Shaping a minibinder against a phage tape measure domain

How can one binder satisfy a surface that mixes oily side chains with hydrogen-bonding amides? The target, a bacteriophage tail tape measure C-terminal domain-containing protein from Alphaproteobacteria, offers a mostly helical site where phenylalanines and leucines lie among many glutamines. Covering the nonpolar groups is generally favorable, but buried amides need partners to replace the water they lose.

Target sequence: MTITPINVPDLINQIKTQATAILGQNIETAQGFSQQQLAAMAQQAETIAGGIASGEIRPSLQQFFLDQLKQSAQNFVRVLVGLSLVTAEQLWNGVVGTLWGALSGATGLHFTPPAWGQ

Starting binder, 91 residues: DNSKVFFILFKNAQFLLEIAESQLIFLLKSKGDKDIDIKKKISEFKDKPSNSLIKIYKEAKNESEEEVQKKLKKLLKKANKVFDKIFKKLV

The binder meets the site with helices 1 and 3. All structures and outcomes here are computed predictions, with no binding measurements behind them. Each mutant is made from the running best and compared with it, and its changes carry forward only where stated.

1. Binder Gln23, in helix 1, rests against target Gln37, Asn75 and Val79. What does Gln23→Ser do? Result: Predicted affinity rises, and this mutant becomes the running best. Serine still touches target Val79 and forms a hydrogen bond to Gln37. A short polar group probably fits this space more easily.

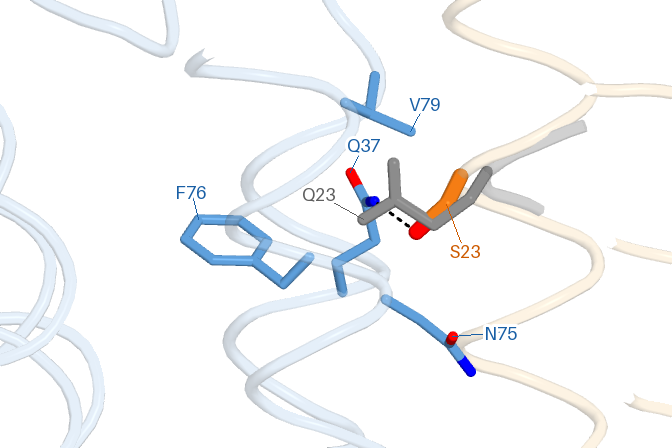
Gln23→Ser, with the old side chain gray, the new one orange, and target Gln37, Asn75, Phe76 and Val79 blue. The close-ups each come from a single predicted structure, whose polar contacts are dashed; a bond that most other predictions lack is treated as absent in the text.

2. In helix 1, Asn12 hydrogen-bonds to target Gln44 and Gln68, Phe15 covers target Ala40, Gln43 and Gln44, and Phe26 meets target Gln31, Phe33, Val79 and Leu83. How does Asn12→Gln + Phe15→Leu + Phe26→Asp fare? Result: It is predicted to be strongly deleterious. Gln12 lacks the bond to target Gln68, Leu15 retains only target Gln44, and Asp26 trades packing for a bond to target Gln37. This mutant cannot separate the three effects.

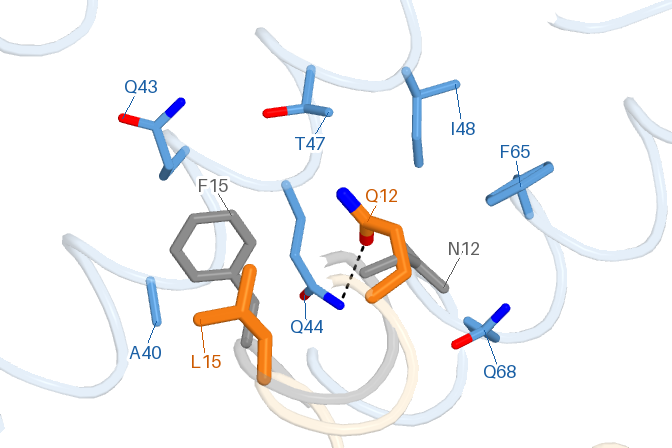
Asn12→Gln and Phe15→Leu near target Ala40, Gln43, Gln44, Phe65 and Gln68.

3. Binder Phe26 lies on the patch around target Phe33, while in helix 3 Leu72 grazes target Phe64 and Phe87 leans on target Arg78. What follows from Phe26→Tyr + Leu72→Met + Phe87→Tyr? Result: The set is predicted to be neutral. Tyr26 covers much the same patch, Met72 stays marginal, and Tyr87 adds a hydrogen bond to the backbone of target Arg78. These conservative changes seem to preserve the fit.

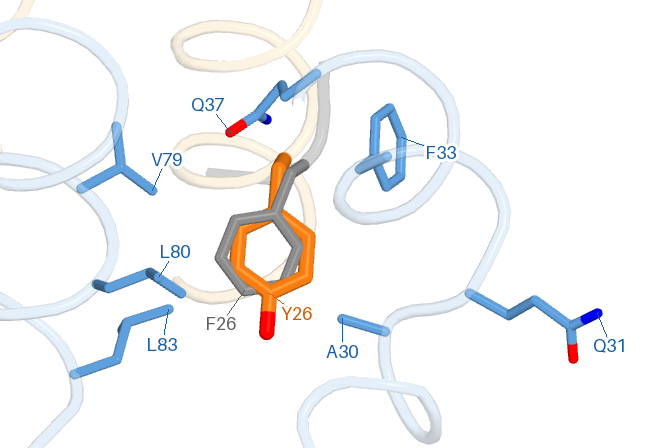
Phe26→Tyr among target Ala30, Phe33, Val79 and Leu83.

4. Leu27, in helix 1, contacts target Val79 and Leu83. Does Leu27→Ile matter? Result: Predicted affinity falls. Isoleucine reaches only target Val79, and binder Ser22 loses its bond to target Gln36. Branching closer to the backbone may suit this spot less well.

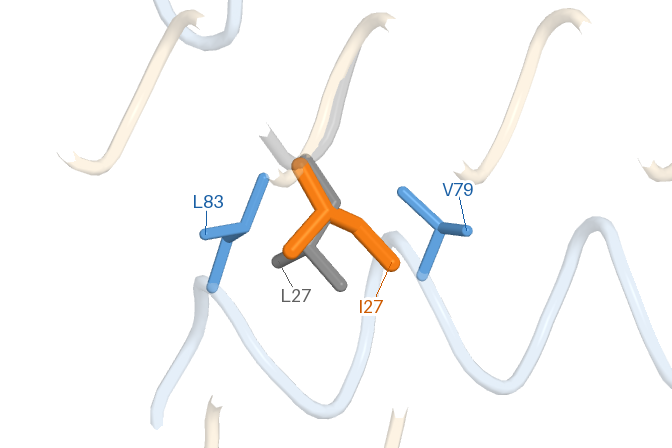
Leu27→Ile beside target Val79 and Leu83.

5. Glu18, midway along helix 1, only brushes target Ala40. What happens with Glu18→Pro? Result: Predicted affinity is far lower, and the binder can no longer be placed reliably on the target. Proline lacks a backbone amide hydrogen and probably disrupts the main binding helix.

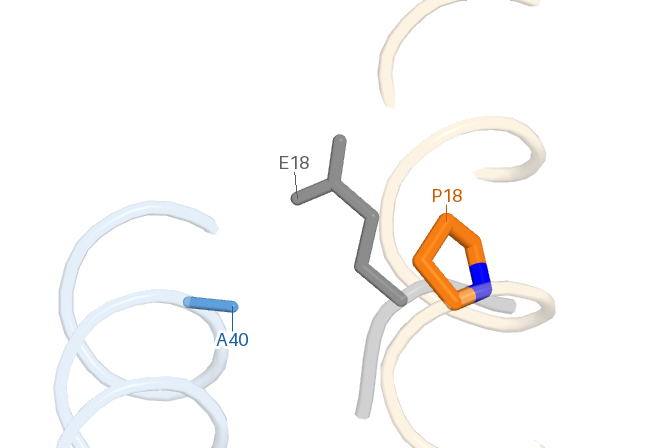
Glu18→Pro near target Ala40.

6. Val5, early in helix 1, makes glancing contact with target Glu56 and Leu61. What is the effect of Val5→Leu? Result: The change is predicted to be beneficial and joins the running best. Leucine settles against target Leu61 and Phe65, so its extra reach probably buries more nonpolar surface.

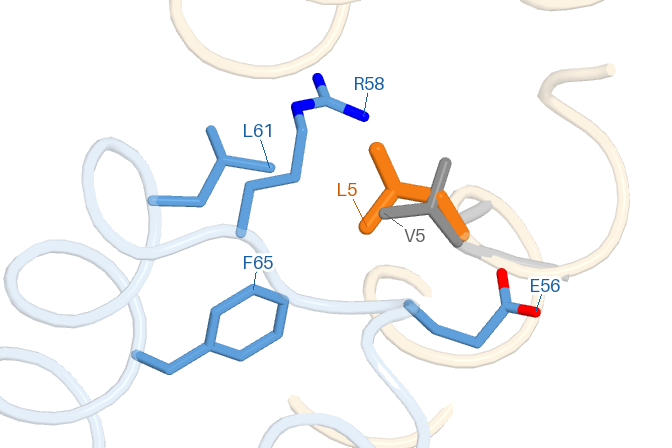
Val5→Leu with target Glu56, Arg58, Leu61 and Phe65.

7. In helix 1, Ala20 and Ser23 lightly touch the area around target Asn75, and Phe26 contacts target Phe33, Val79 and Leu83. What does Ala20→Lys + Ser23→Arg + Phe26→Ile do? Result: Predicted affinity falls sharply. Arg23 bonds to target Asn75 but sits near the like charge of target Arg78, Lys20 makes little contact, and binder positions 26, 27 and 30 all lose target Leu83. Crowding and repulsion are plausible causes, though no change is isolated.

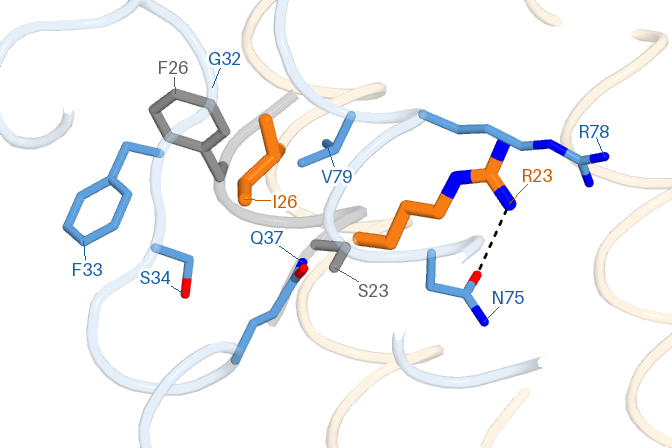
Ser23→Arg and Phe26→Ile near target Gly32, Asn75, Arg78 and Val79.

8. Val91, at the binder's C-terminus, has no lasting target contact. How does Val91→Leu compare? Result: Predicted affinity is about the same. Leucine reaches target Gly82, but a contact from a presumably mobile chain end may be worth little.

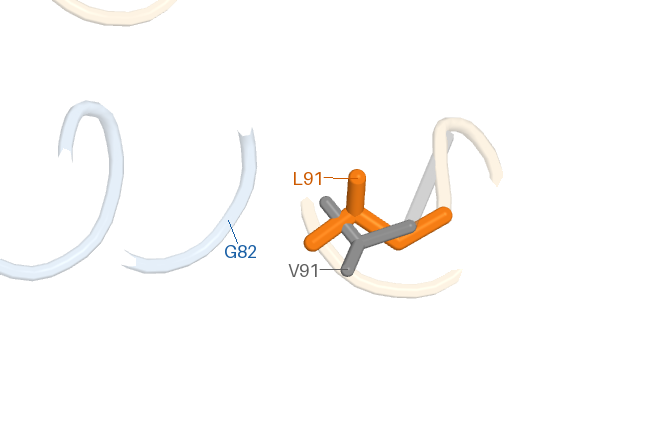
Val91→Leu beside target Gly82.

9. Binder Asp1 has no stable target partner. In helix 1, Leu16 lies against target Gln68 and Gln71, and Ile19 against target Ala40, Met41 and Ser72. What comes of Asp1→Ser + Leu16→Ala + Ile19→Val? Result: Predicted affinity is higher, and all three changes enter the running best. Ser1 stays free, Ala16 just grazes target Gln44 and Ser72, and Val19 keeps the same partners. Binder Asn80 shifts its hydrogen bond from target Gln71 to Asn75. Smaller side chains may let the helix seat better, but the credit belongs to the set.

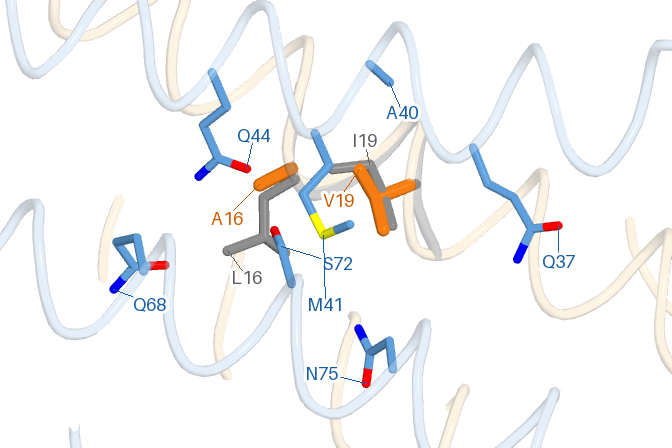
Leu16→Ala and Ile19→Val among target Ala40, Met41, Gln44, Gln68 and Ser72.

10. Lys31, late in helix 1, does not consistently reach the target. What about Lys31→Thr? Result: It is predicted to be neutral. Threonine only skims target Leu83, as might be expected at the rim of the interface.

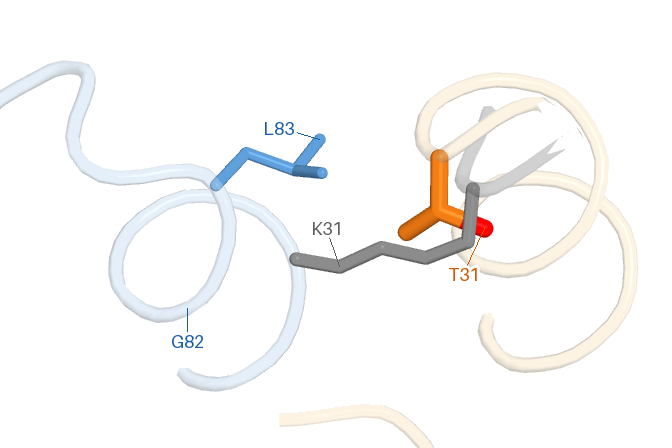
Lys31→Thr near target Gly82 and Leu83.

11. Along helix 1, Ile8 contacts target Glu56, Ile57 and Phe65, Phe15 covers target Ala40, Gln43 and Gln44, and Leu27 meets target Val79 and Leu83. How does Ile8→Asn + Phe15→Tyr + Leu27→Tyr fare? Result: Predicted affinity holds about level. Asn8 hydrogen-bonds to target Glu56, both tyrosines keep the earlier contacts, and Tyr27 adds target Gly82. The retained packing may explain the tolerance.

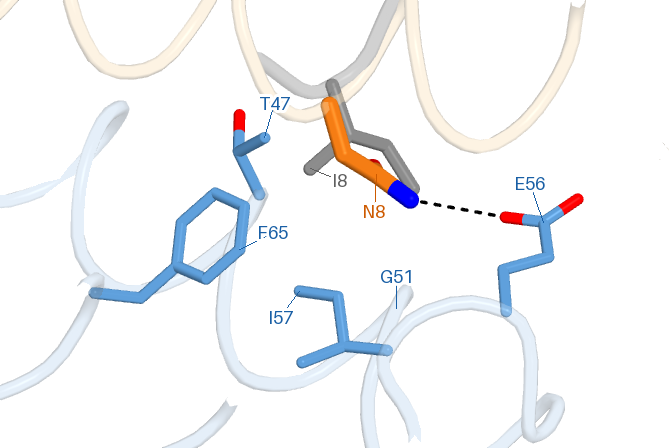
Ile8→Asn with target Glu56, Ile57 and Phe65.

12. Leu9, in helix 1, sits against target Phe64 and Phe65, Phe15 lies over target Ala40, Gln43 and Gln44, and Ser23 bonds to target Gln37. What does Leu9→Phe + Phe15→Leu + Ser23→Thr do? Result: The combination is predicted to be neutral. Phe9 adds target Leu61, Leu15 keeps the same neighbors, and Thr23 exchanges the hydrogen bond for contact with target Val79. Gains and losses may cancel, or each may be small.

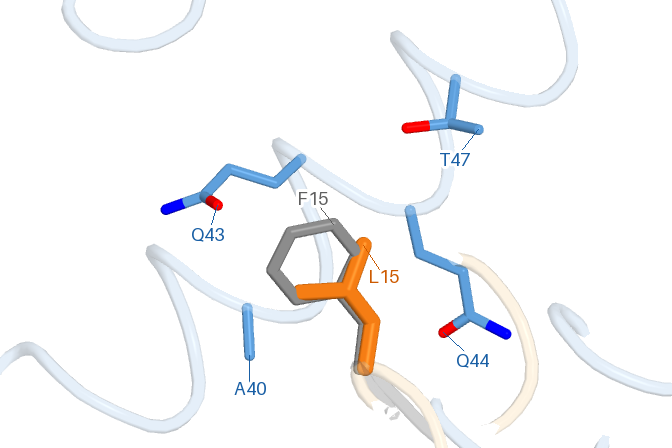
Phe15→Leu beside target Ala40, Gln43, Gln44 and Thr47.

13. Lys4, early in helix 1, lies alongside target Glu56. Does Lys4→Asn make a difference? Result: Predicted affinity is essentially unchanged. Asparagine hardly reaches the glutamate, suggesting that a positive charge here contributes little.

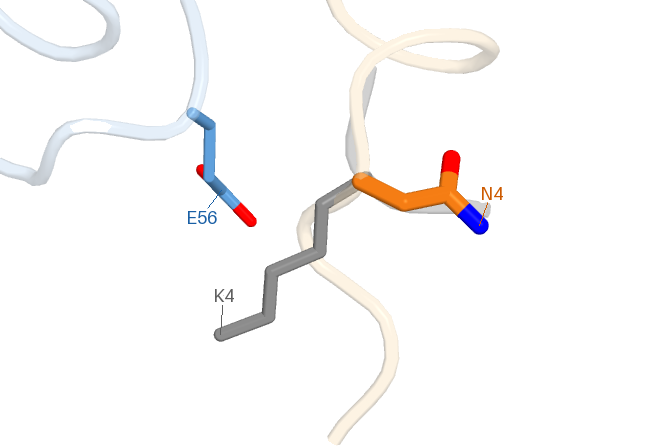
Lys4→Asn near target Glu56.

14. Binder Ile8 and Leu9 together cover target Glu56, Ile57, Phe64 and Phe65, while Phe26 contacts target Ala30, Phe33, Val79, Leu80 and Leu83. What follows from Ile8→Val + Leu9→Ala + Phe26→His? Result: Predicted affinity is much lower. Val8 keeps only target Ile57, Ala9 keeps only target Phe65, and His26 loses target Ala30 and Leu80. Thinner nonpolar packing is the likely cause, with each change's share unknown.

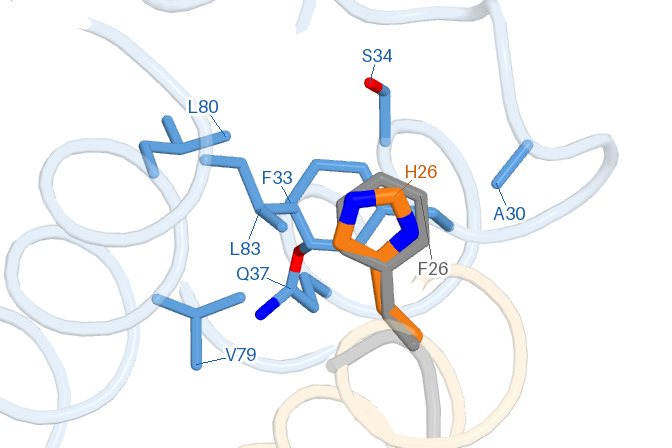
Phe26→His among target Ala30, Phe33, Val79, Leu80 and Leu83.

15. Binder Phe26 occupies that same nonpolar patch around target Phe33 and Val79. What does Phe26→Asp do alone? Result: It is predicted to be neutral. Aspartate lies against target Gly32 and Phe33 and hydrogen-bonds to target Ser34 and Gln37, perhaps offsetting the lost packing. Since Phe15→Leu also appears in a neutral mutant, suspicion for mutant 2 falls on Asn12→Gln, although the running best has changed in between.

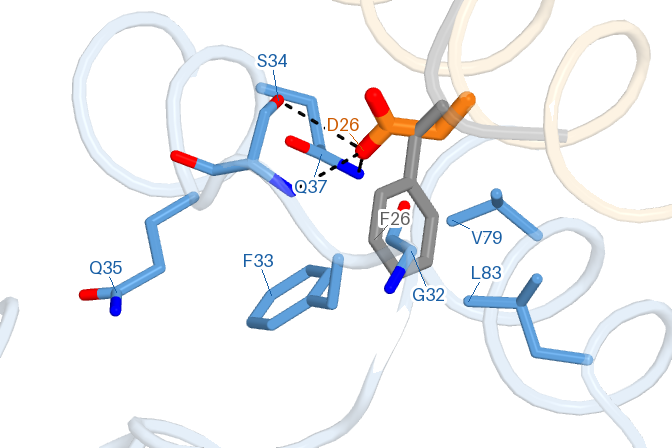
Phe26→Asp with target Gly32, Phe33, Ser34 and Gln37.

16. Binder Lys4 touches target Glu56, Ala16 grazes target Gln44 and Ser72, and Glu65 in helix 3 forms a salt bridge with target Arg58. How does Lys4→Arg + Ala16→Asp + Glu65→Leu compare? Result: It is predicted to be deleterious. Arg4 forms a salt bridge with target Glu56, Asp16 bonds to target Gln71, and Leu65 contacts target Leu61 in place of Arg58. Burying aspartate or losing the original salt bridge could outweigh the gains.

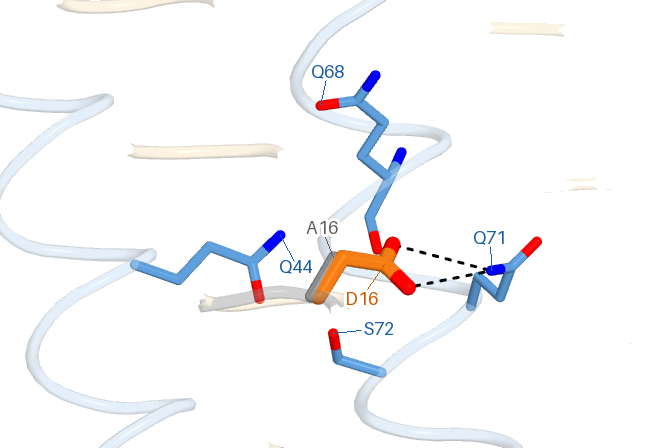
Ala16→Asp among target Gln44, Gln68, Gln71 and Ser72.

17. Ile25, in helix 1, has no regular partner on the target. What happens with Ile25→Trp? Result: Predicted affinity stays about the same. Tryptophan finds no partner either, probably because this position points away from the site.

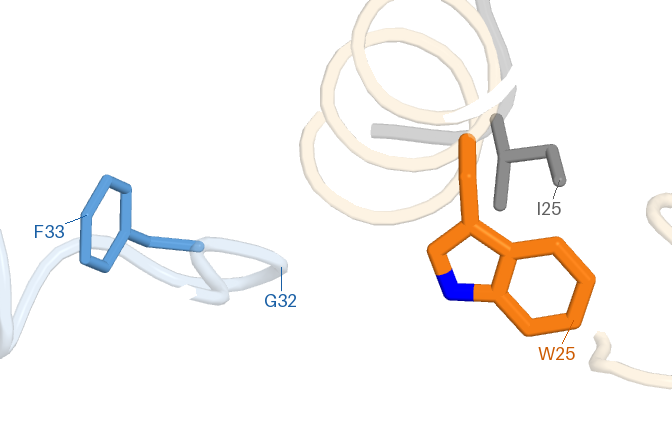
Ile25→Trp with target Gly32 and Phe33.

18. Leu76, in helix 3, rests on target Gln68. What is the effect of Leu76→Phe? Result: The change is predicted to be neutral. The ring meets the same glutamine, and binder Asn80 moves its bond from target Asn75 back to Gln71. The added bulk appears to offer no advantage.

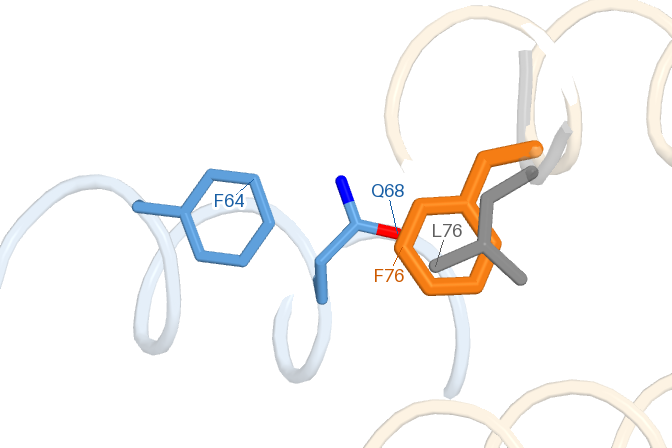
Leu76→Phe near target Phe64 and Gln68.

19. Glu66, in helix 3, makes no persistent target contact. What does Glu66→Gly do? Result: Predicted affinity is about level. Glycine makes no contact either, and its usual cost to helix stability is not evident here.

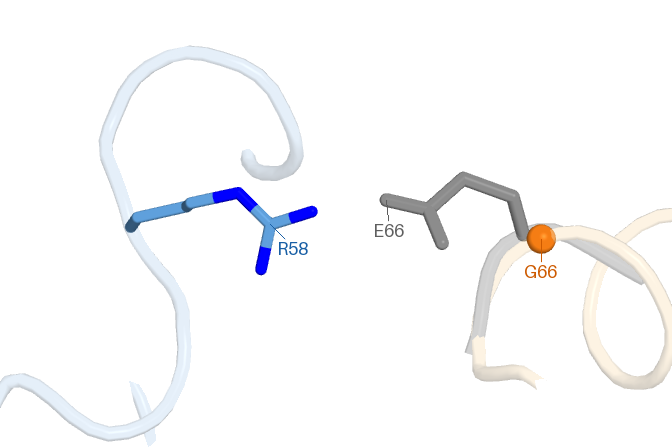
Glu66→Gly with target Arg58.

The best design overall is mutant 9, which carries Asp1→Ser + Val5→Leu + Leu16→Ala + Ile19→Val + Gln23→Ser. Its predicted affinity is far higher than that of the starting binder, and its interface is modelled with confidence.

Final sequence: SNSKLFFILFKNAQFALEVAESSLIFLLKSKGDKDIDIKKKISEFKDKPSNSLIKIYKEAKNESEEEVQKKLKKLLKKANKVFDKIFKKLV

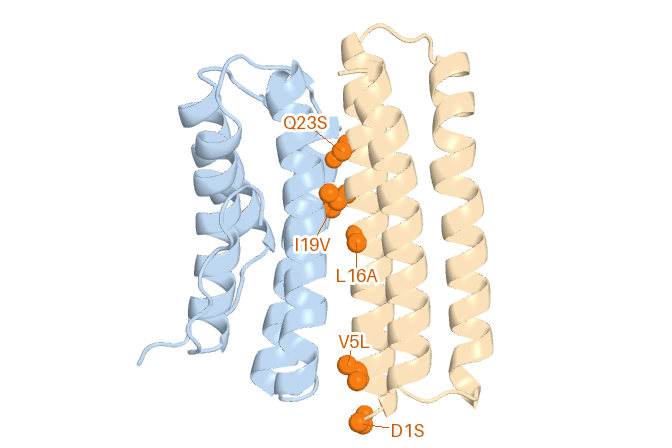
The final complex, with the target pale blue, the binder pale orange, and side chains that differ from the start as orange spheres.

What does this target want from a binder? The predictions favor a helix whose side-chain size varies along the site. At one end, they favor substantial nonpolar residues at binder positions 5 and 9, covering target Leu61, Phe64 and Phe65. In the middle, they favor small ones: Ala16 and Val19, introduced together, and Ser23, which bonds to target Gln37. Binder Asn12, bonded to target Gln44, seems worth keeping on indirect evidence.

At the far end, binder Leu27 is favored over isoleucine against target Val79 and Leu83, while position 26 accepts either an aromatic ring or a hydrogen-bonding aspartate. Helix 3 supports the modelled interface through Asn80, bonded to target Asn75, and through Glu65 and Asp84, paired with target Arg58 and Arg78 respectively.

The predictions disfavor proline in the middle of helix 1. They also disfavor combinations that shrink binder positions 8 and 9 or put charges at 16, 20 and 23, although those changes are never tested singly. Extra bulk at peripheral positions such as 25 and 91 brings no predicted gain.